# Nanobody designs against a Lactobacillus PTS subunit IIB

The target was subunit IIB of a PTS glucose/sucrose transporter from Lactobacillus, possibly a single domain of the full protein. The site centred on a stretch running from a helix through a loop into a strand, flanked by neighbouring loops. All structures and outcomes here came from a structural model and, though plausible, remain untested predictions.

Target sequence: MNSNYQEVAKKILVAVGGAENIDEVFNCIARLRFYLKDSNKINYQELELIPEVSESKFEDGQLQILLGQDVEKYYQVLINLMKQTDANRGVKKMSKADEKKKTS

Starting nanobody: QVQLQESGGGSVQAGGSLTLSCAASGYIESIEKLGWFRQAPGKENEGVAAIRVSTGRTTYADSVKGRFTISRDNAKDTVYLRMNSLKPEDTAIYYCASWYRSPSGLTLEKYWGQGTQVTVSS

Predicted structure:
């Protein structure tokens, strides 16, 4: 169970250009939502071929990945993977999202 | 109730060809996506090809691009995978999958076939 979520989250992380390419990520209802530094790094082919990724689309500067009712589990695993990358490089990325408190 | 049935698997020599088919039966309205996935022994499940029903758009893994072709029969909701120039590394169990929009509209429901074996010998 945990390894499956980890494997999917790793594939998503690679497909969006790695932890270094993520400015913000959060989950809303059934979707992961990404603001990325360079949207040209998005590998839409890889996203389409992940069976747990039902849809992906880029709208209004945001990449949206539809994962369904388990989205929060994917989010937590993804955040943990990003923390491991940040710890190895000494960079904190997730604290920016917590400070901005945007409702939209 | 939706059922998916794969067929067309078997053994073939390297360089050979096979065509897999996947027929949906039961309730088949509202299919939005069909795809082929594979799992070789000791490896993770890998996406091979997918087709979006409304647009006909196809997507292929880099490892099969140029060799495999996904297509579907609009009237029957049957999807095919034509596999040419087969290599030993294509040996795997191949699974068909379909996605249907949930009644709430918020998610897609995914259904899997039982799988069909493809074995490519040198």
């Amino acid at each position: 169970m945990n390894s499956n979520y980890q494997e999917v989250a790793k594939k998503i992380l690679v497909a969006v250009g790695g932890a270094e390419n993520i400015d913000e990520v959060f989950n809303c209802i059934a979707r992961l939502r990404f603001y990325l530094k360079d949207s040209n790094k998005i590998n839409y082919q890889e996203l389409e071929l992940i069976p747990e990724v039902s849809e992906s689309k880029f709208e209004d500067g945001q990449l949206q990945i539809l994962l369904g009712q388990d989205v929060e589990k994917y989010y937590q695993v993804l955040i943990n993977l990003m923390k491991q990358t940040d710890a190895n490089r000494g960079v904190k990325k997730m604290s920016k999202a917590d400070e901005k408190k945007k409702t939209s | 109730q939706v059922q998916l049935q794969e067929s067309g698997g078997g053994s073939v020599q390297a360089g050979g060809s096979l065509t897999l088919s996947c027929a949906a039966s039961g309730y088949i309205e509202s299919i939005e996506k069909l795809g082929w996935f594979r799992q070789a022994p000791g490896k993770e499940n890998e996406g091979v090809a997918a087709i979006r029903v409304s647009t006909g758009r196809t997507t292929y893994a880099d490892s099969v691009k140029g060799r495999f072709t996904i297509s579907r029969d609009n009237a029957k909701d049957t999807v095919y995978l034509r596999m040419n120039s087969l290599k030993p590394e294509d040996t795997a169990i191949y699974y068909c999958a379909s996605w249907y929009r949930s009644p709430s509209g918020l998610t897609l429901e995914k259904y899997w076939g039982q799988g069909t074996q493809v074995t490519v010998s040198s």

Residues are numbered sequentially along each chain, without an antibody numbering scheme. Each design was made from and compared with the reference, meaning the best design up to that point.

## K110→N

With K110→N in CDR3, predicted affinity stayed about the same. Asparagine kept the lysine's hydrogen bond to the backbone of target P51 but no longer packed against that residue. Binder R101 also lost its salt bridge to target E55. The starting nanobody remained the reference.

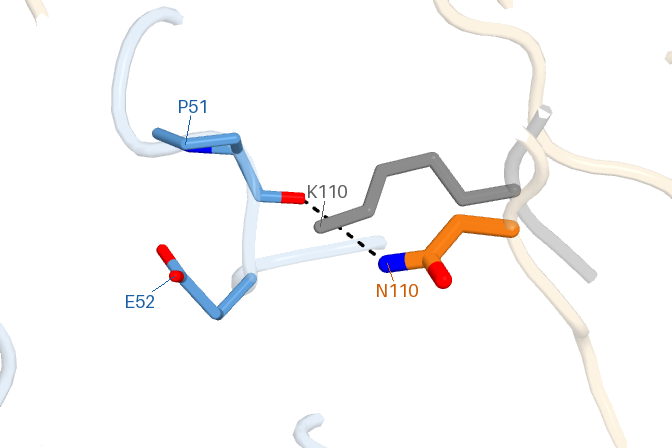
K110→N beside target P51 and E52, with the old side chain in gray, the new one in orange and the target's residues in blue. In every panel, a dashed line is a polar contact in that particular model; the discussion ignores those that don't recur across predictions.

## T107→I, L108→T and K110→N

This CDR3 design, combining T107→I, L108→T and K110→N, was predicted to bind worse. Position 107 only grazed the target before and after. T108 kept the leucine's contact with target S54, added packing on L66 and hydrogen-bonded to the backbone of G68, while N110 again held the P51 backbone without packing there. These largely favorable contacts did not explain the outcome, and the design was dropped.

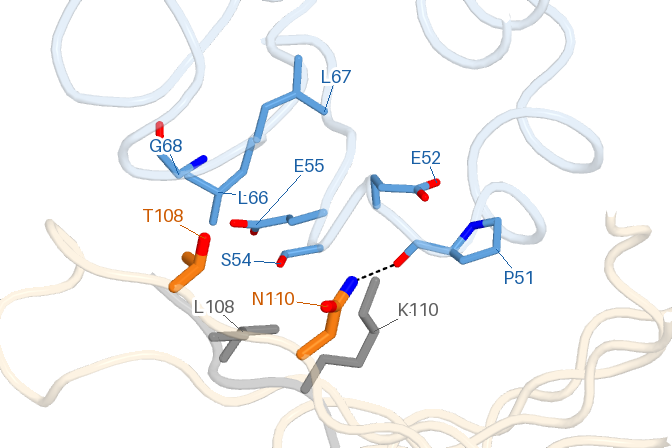
L108→T and K110→N near target P51, S54, L66 and G68.

## R57→T

R57→T in CDR2 was predicted to be helpful. The arginine had only brushed target E48, and threonine made no lasting contact, so no new interaction accounted for the gain. A long, flexible side chain may have been a burden where it engaged so little. This design became the reference.

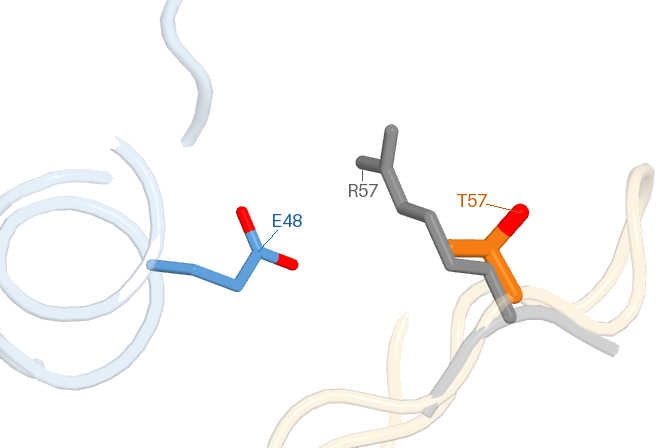
R57→T near target E48.

## T107→I

Predicted affinity fell sharply with T107→I alone. In the reference, the threonine packed against target G68, whereas isoleucine made only glancing contact with A30, L66 and G68. The bulkier, nonpolar side chain perhaps fitted poorly in this arrangement of CDR3. The reference was unchanged.

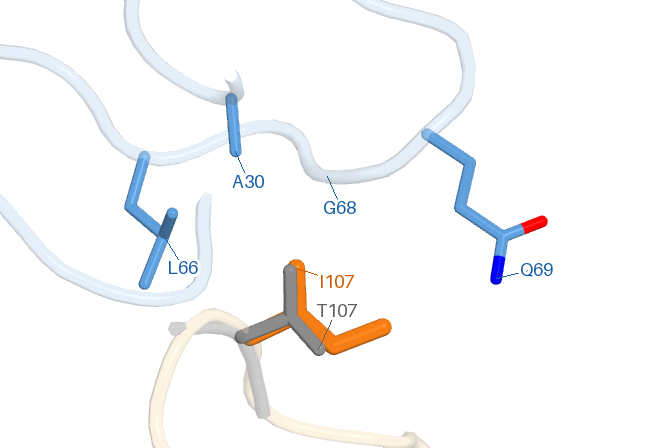
T107→I near target A30, L66 and G68.

## W99→L, L106→E and T107→I

With W99→L, L106→E and T107→I together in CDR3, the nanobody was predicted to bind more tightly. L99 still packed on target S54 but gave up the tryptophan's packing and hydrogen bond at P51. Position 106, previously in loose contact, now packed on target I29 and formed a backbone-to-backbone hydrogen bond with Q69. I107 lost the threonine's packing on G68 and merely grazed Q69.

CDR1 contacts shifted too. Binder E32 exchanged an unfavorable approach to target E55 for a hydrogen bond to S54. Binder K33 lost its salt bridge and packing with target E48 but gained hydrogen bonds to the backbone of I50 and V53. The interface seemed to have resettled, which may explain why I107 was tolerated here. No single substitution could be credited, and all three entered the reference.

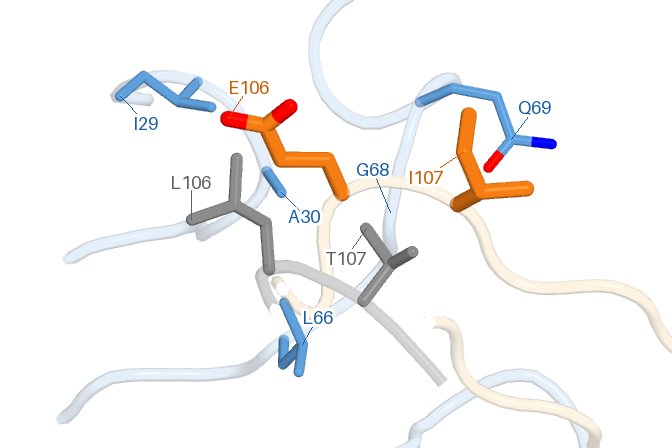
L106→E and T107→I near target I29, G68 and Q69.

## L108→T and K110→N

On this reference, L108→T with K110→N was predicted to bind far more weakly. L108 had packed on target S54, L67 and G68, with its backbone hydrogen-bonded to Q69. Threonine barely reached this patch, while position 110 packed on target E52 as either residue. Hydrogen bonds from binder E32 to target S54 and from binder E106 to target Q69 also disappeared, suggesting a loosened loop. The pair was not kept.

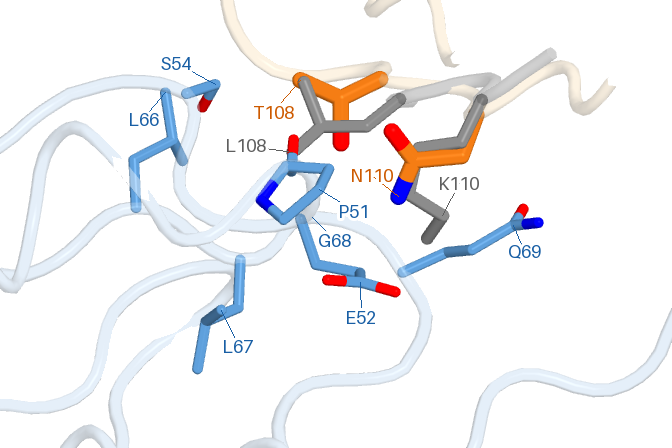
L108→T and K110→N near target E52, S54, L67, G68 and Q69.

## G105→R

G105→R in CDR3 was expected to hurt binding. Glycine had lain lightly against target A30, L66 and G68, and arginine found no stable partner. Binder L108 and K110 gained contacts with target L66 and L67 respectively, but E106 lost its hold on target I29 and Q69, and R101 its salt bridge to E55. The loop may have needed glycine's small size or backbone freedom, and G105 stayed.

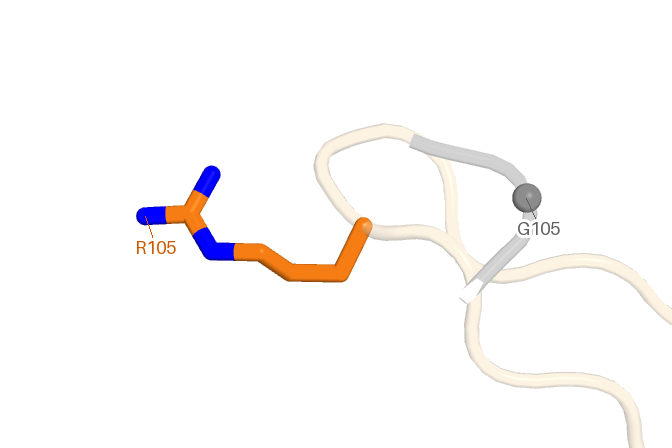
G105→R, with the old binder laid onto the new pose and no target residue close enough to be drawn.

## L108→K

The L108→K design was predicted to bind much worse. Lysine retained packing on target S54 but lost the leucine's contacts with L67, G68 and Q69. Binder E32 and R101 also lost their bonds to target S54 and E55, while K110 and W112 picked up contacts. A long, charged side chain probably suited this uncharged patch poorly. The reference stood.

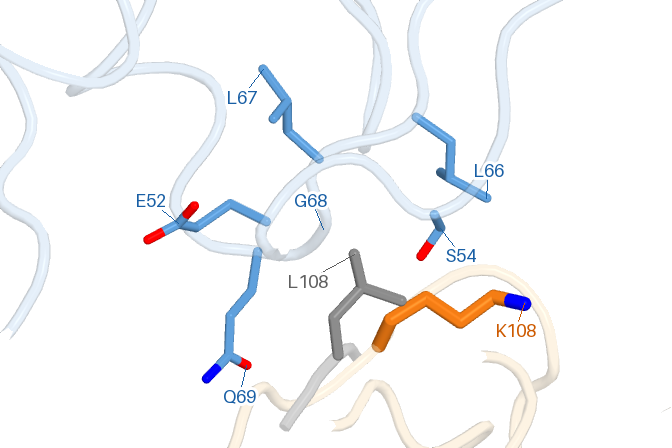
L108→K near target S54, L67, G68 and Q69.

## E32→H, L99→P and R101→I

Predicted affinity fell when E32→H in CDR1 was combined with L99→P and R101→I in CDR3. H32 lost the hydrogen bond to target S54, though P99 still packed there. Isoleucine at 101 removed a like-charge approach to target R31, but also the E55 salt bridge and packing on L66, and replaced them with nothing. Binder E106 and L108 both lost their hydrogen bonds to target Q69. The cost could not be assigned to one substitution, and none was kept.

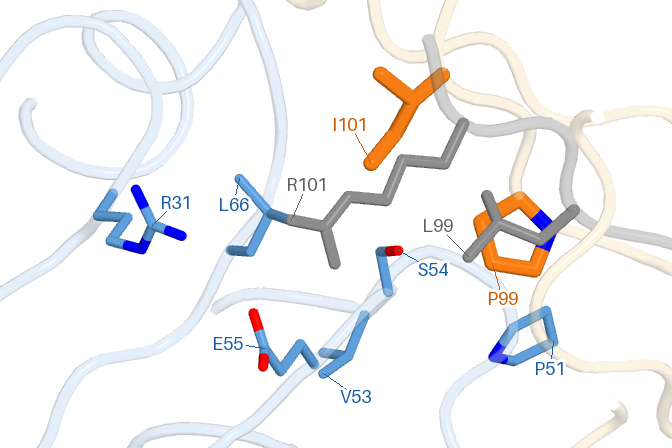
L99→P and R101→I near target R31, S54, E55 and L66.

## R101→H

By itself, R101→H was predicted to be harmful. Histidine only skimmed target S54, where arginine had reached E55 and L66. Binder E32 lost its bond to target S54, and A97 its packing on P51. Relief from the positive charge of target R31 apparently did not make up for these losses, so arginine stayed.

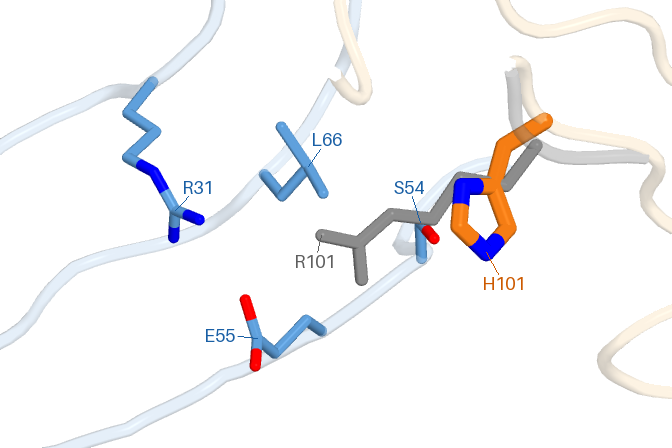
R101→H near target R31, S54, E55 and L66.

## A50→V and K110→N

Pairing A50→V in CDR2 with K110→N in CDR3 gave a design predicted to bind better. Valine packed on target E48 and L49, which alanine had hardly reached. N110 kept the packing on target E52 and added both packing and a backbone-directed hydrogen bond at P51. Binder E32 and K33 gained packing on target S54 and P51 respectively, while A97 and R101 lost theirs on P51 and L66. Both substitutions were carried forward.

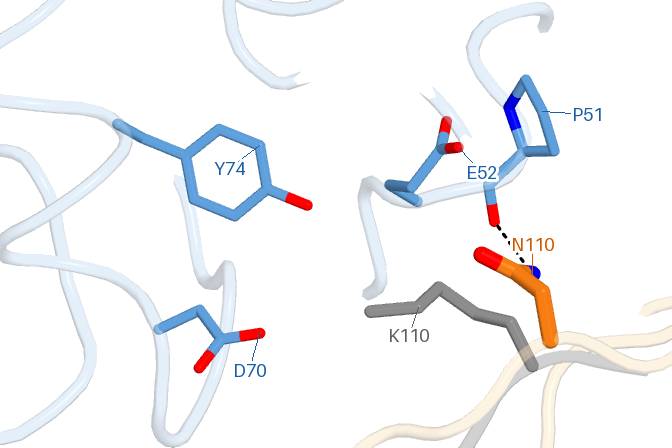
K110→N beside target P51 and E52, with D70 and Y74 also drawn.

## V50→A

Reversing one of that pair with V50→A left the nanobody predicted to bind more weakly. Packing on target E48 and L49 faded to slight contact, and binder E32 no longer packed on target S54. This isolated a contribution from valine, whose extra methyl groups probably filled a gap. V50 was retained.

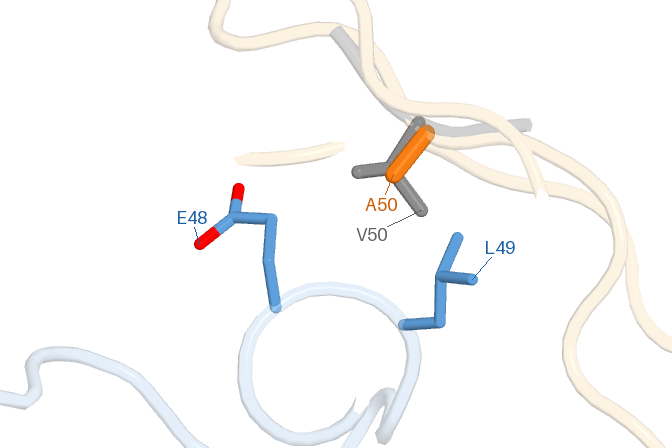
V50→A beside target E48 and L49.

## R52→N

R52→N in CDR2 brought a large fall in predicted affinity. The arginine had formed a salt bridge with target E48 and a hydrogen bond to the backbone of S54. The shorter, neutral asparagine offered only a hydrogen bond to E48, and packing by binder E32, V50 and N110 also diminished. Arginine's charge and reach both seemed to matter, and it stayed.

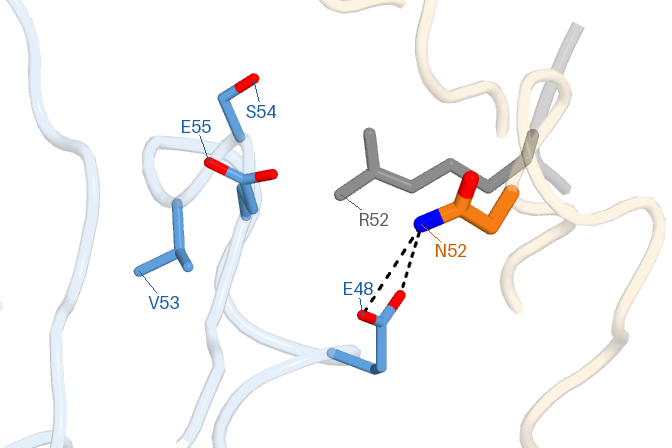
R52→N near target E48, V53, S54 and E55.

## R52→T and E106→W

The combination of R52→T and E106→W was predicted to bind far worse. No reliable binding arrangement emerged, so the new contacts could not be read. The substitutions replaced the residue bridging target E48 and S54 and the one holding I29 and Q69. Losing arginine was a plausible cause given the previous design, but tryptophan's share was unknown. Neither was kept.

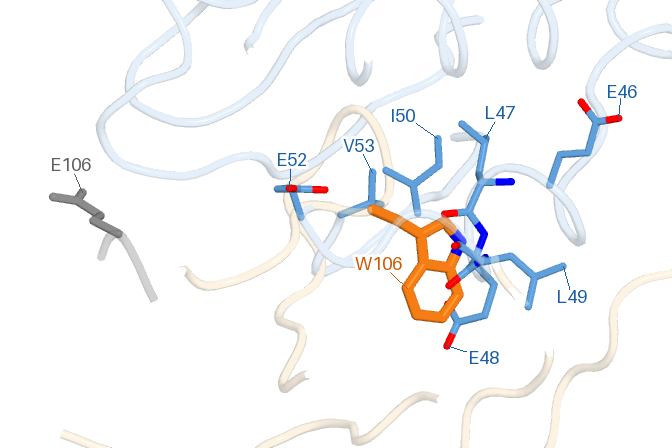
E106→W, with the variant laid onto the earlier design's pose and target residues including E48, L49, I50 and V53 drawn.

## E32→D, L99→F and L108→P

Together, E32→D, L99→F and L108→P were expected to hurt binding severely. The shorter D32 lost contact with target S54, and F99 packed on P51 instead of S54. P108 still packed on target S54 and G68 but lost L67 and the hydrogen bond to Q69, perhaps because proline constrains the backbone and lacks an amide hydrogen. Binder E106 left target I29 and Q69 for a salt bridge with R31. The reference was unchanged.

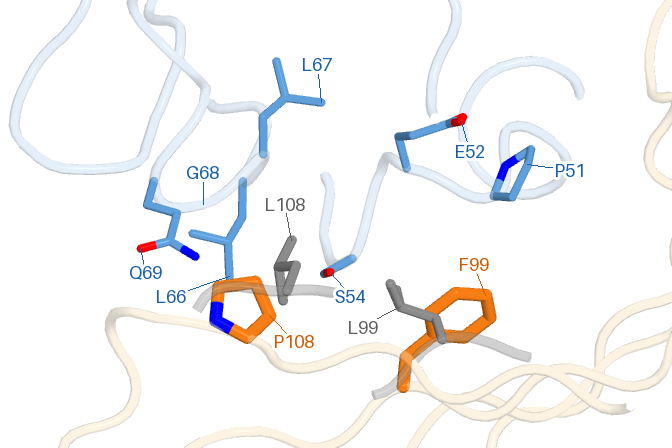
L108→P and L99→F near target P51, S54, L67, G68 and Q69.

## S30→G, R101→T and L108→T

Predicted affinity rose with S30→G in CDR1 plus R101→T and L108→T in CDR3. Binder position 30 had no persistent contact either way. R101, by now showing only its like-charge approach to target R31, gave way to a threonine that hydrogen-bonded to S54, while binder E32 lost its contacts there. T108 gave up packing on target S54 and L67 but hydrogen-bonded to the L67 backbone and kept the G68 and Q69 contacts.

Both earlier designs with T108 had lacked that Q69 bond, so threonine's value probably depended on its surroundings. The three substitutions were carried forward together, with no separate credit.

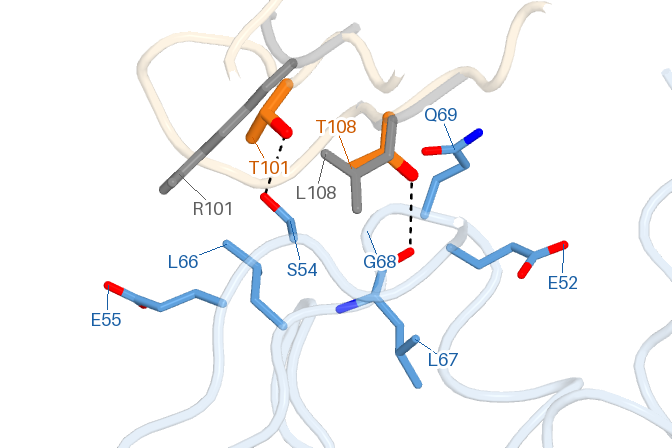
L108→T and R101→T near target S54, L67, G68 and Q69.

## The resulting nanobody

That last design was the best overall. It was predicted to bind far more tightly than the start, with a confidently modelled interface. It carried S30→G, A50→V, R57→T, W99→L, R101→T, L106→E, T107→I, L108→T and K110→N.

Final sequence: QVQLQESGGGSVQAGGSLTLSCAASGYIEGIEKLGWFRQAPGKENEGVAVIRVSTGTTTYADSVKGRFTISRDNAKDTVYLRMNSLKPEDTAIYYCASLYTSPSGEITENYWGQGTQVTVSS

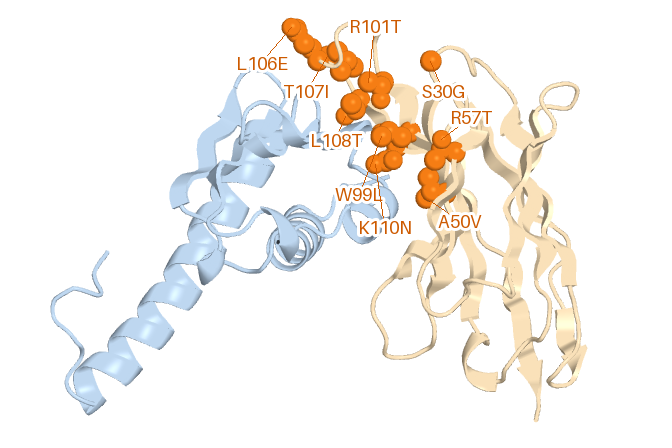
The whole final complex, with the target in pale blue, the binder in pale orange and side chains that differ from the start as orange spheres.

## What the predictions favored

The clearest preferences lay in CDR2: a long, positive arginine at binder 52 to span target E48 and S54, and valine rather than alanine at 50 against E48 and L49. Threonine was preferred over arginine at the peripheral position 57. Binder K33 hydrogen-bonded to the target backbone, F37, N110 and W112 packed around target P51, and T59, Y60, D62 and K65 engaged target Q45. Of these, only position 110 was varied.

In CDR3, the predictions favored a loop that held target Q69 through the backbone of binder 106 and 108, with E106 against target I29 and glycine at 105. Position 108 suited an uncharged side chain: leucine, or threonine in the final setting. Binder L99 and T101 met target S54 through packing and a hydrogen bond, though neither was tested alone.

The changes to avoid were shortening R52 or V50, and placing arginine at 105, lysine at 108 or histidine at 101. I107 and T108 were favored only within particular combinations and should not be assumed to transfer on their own.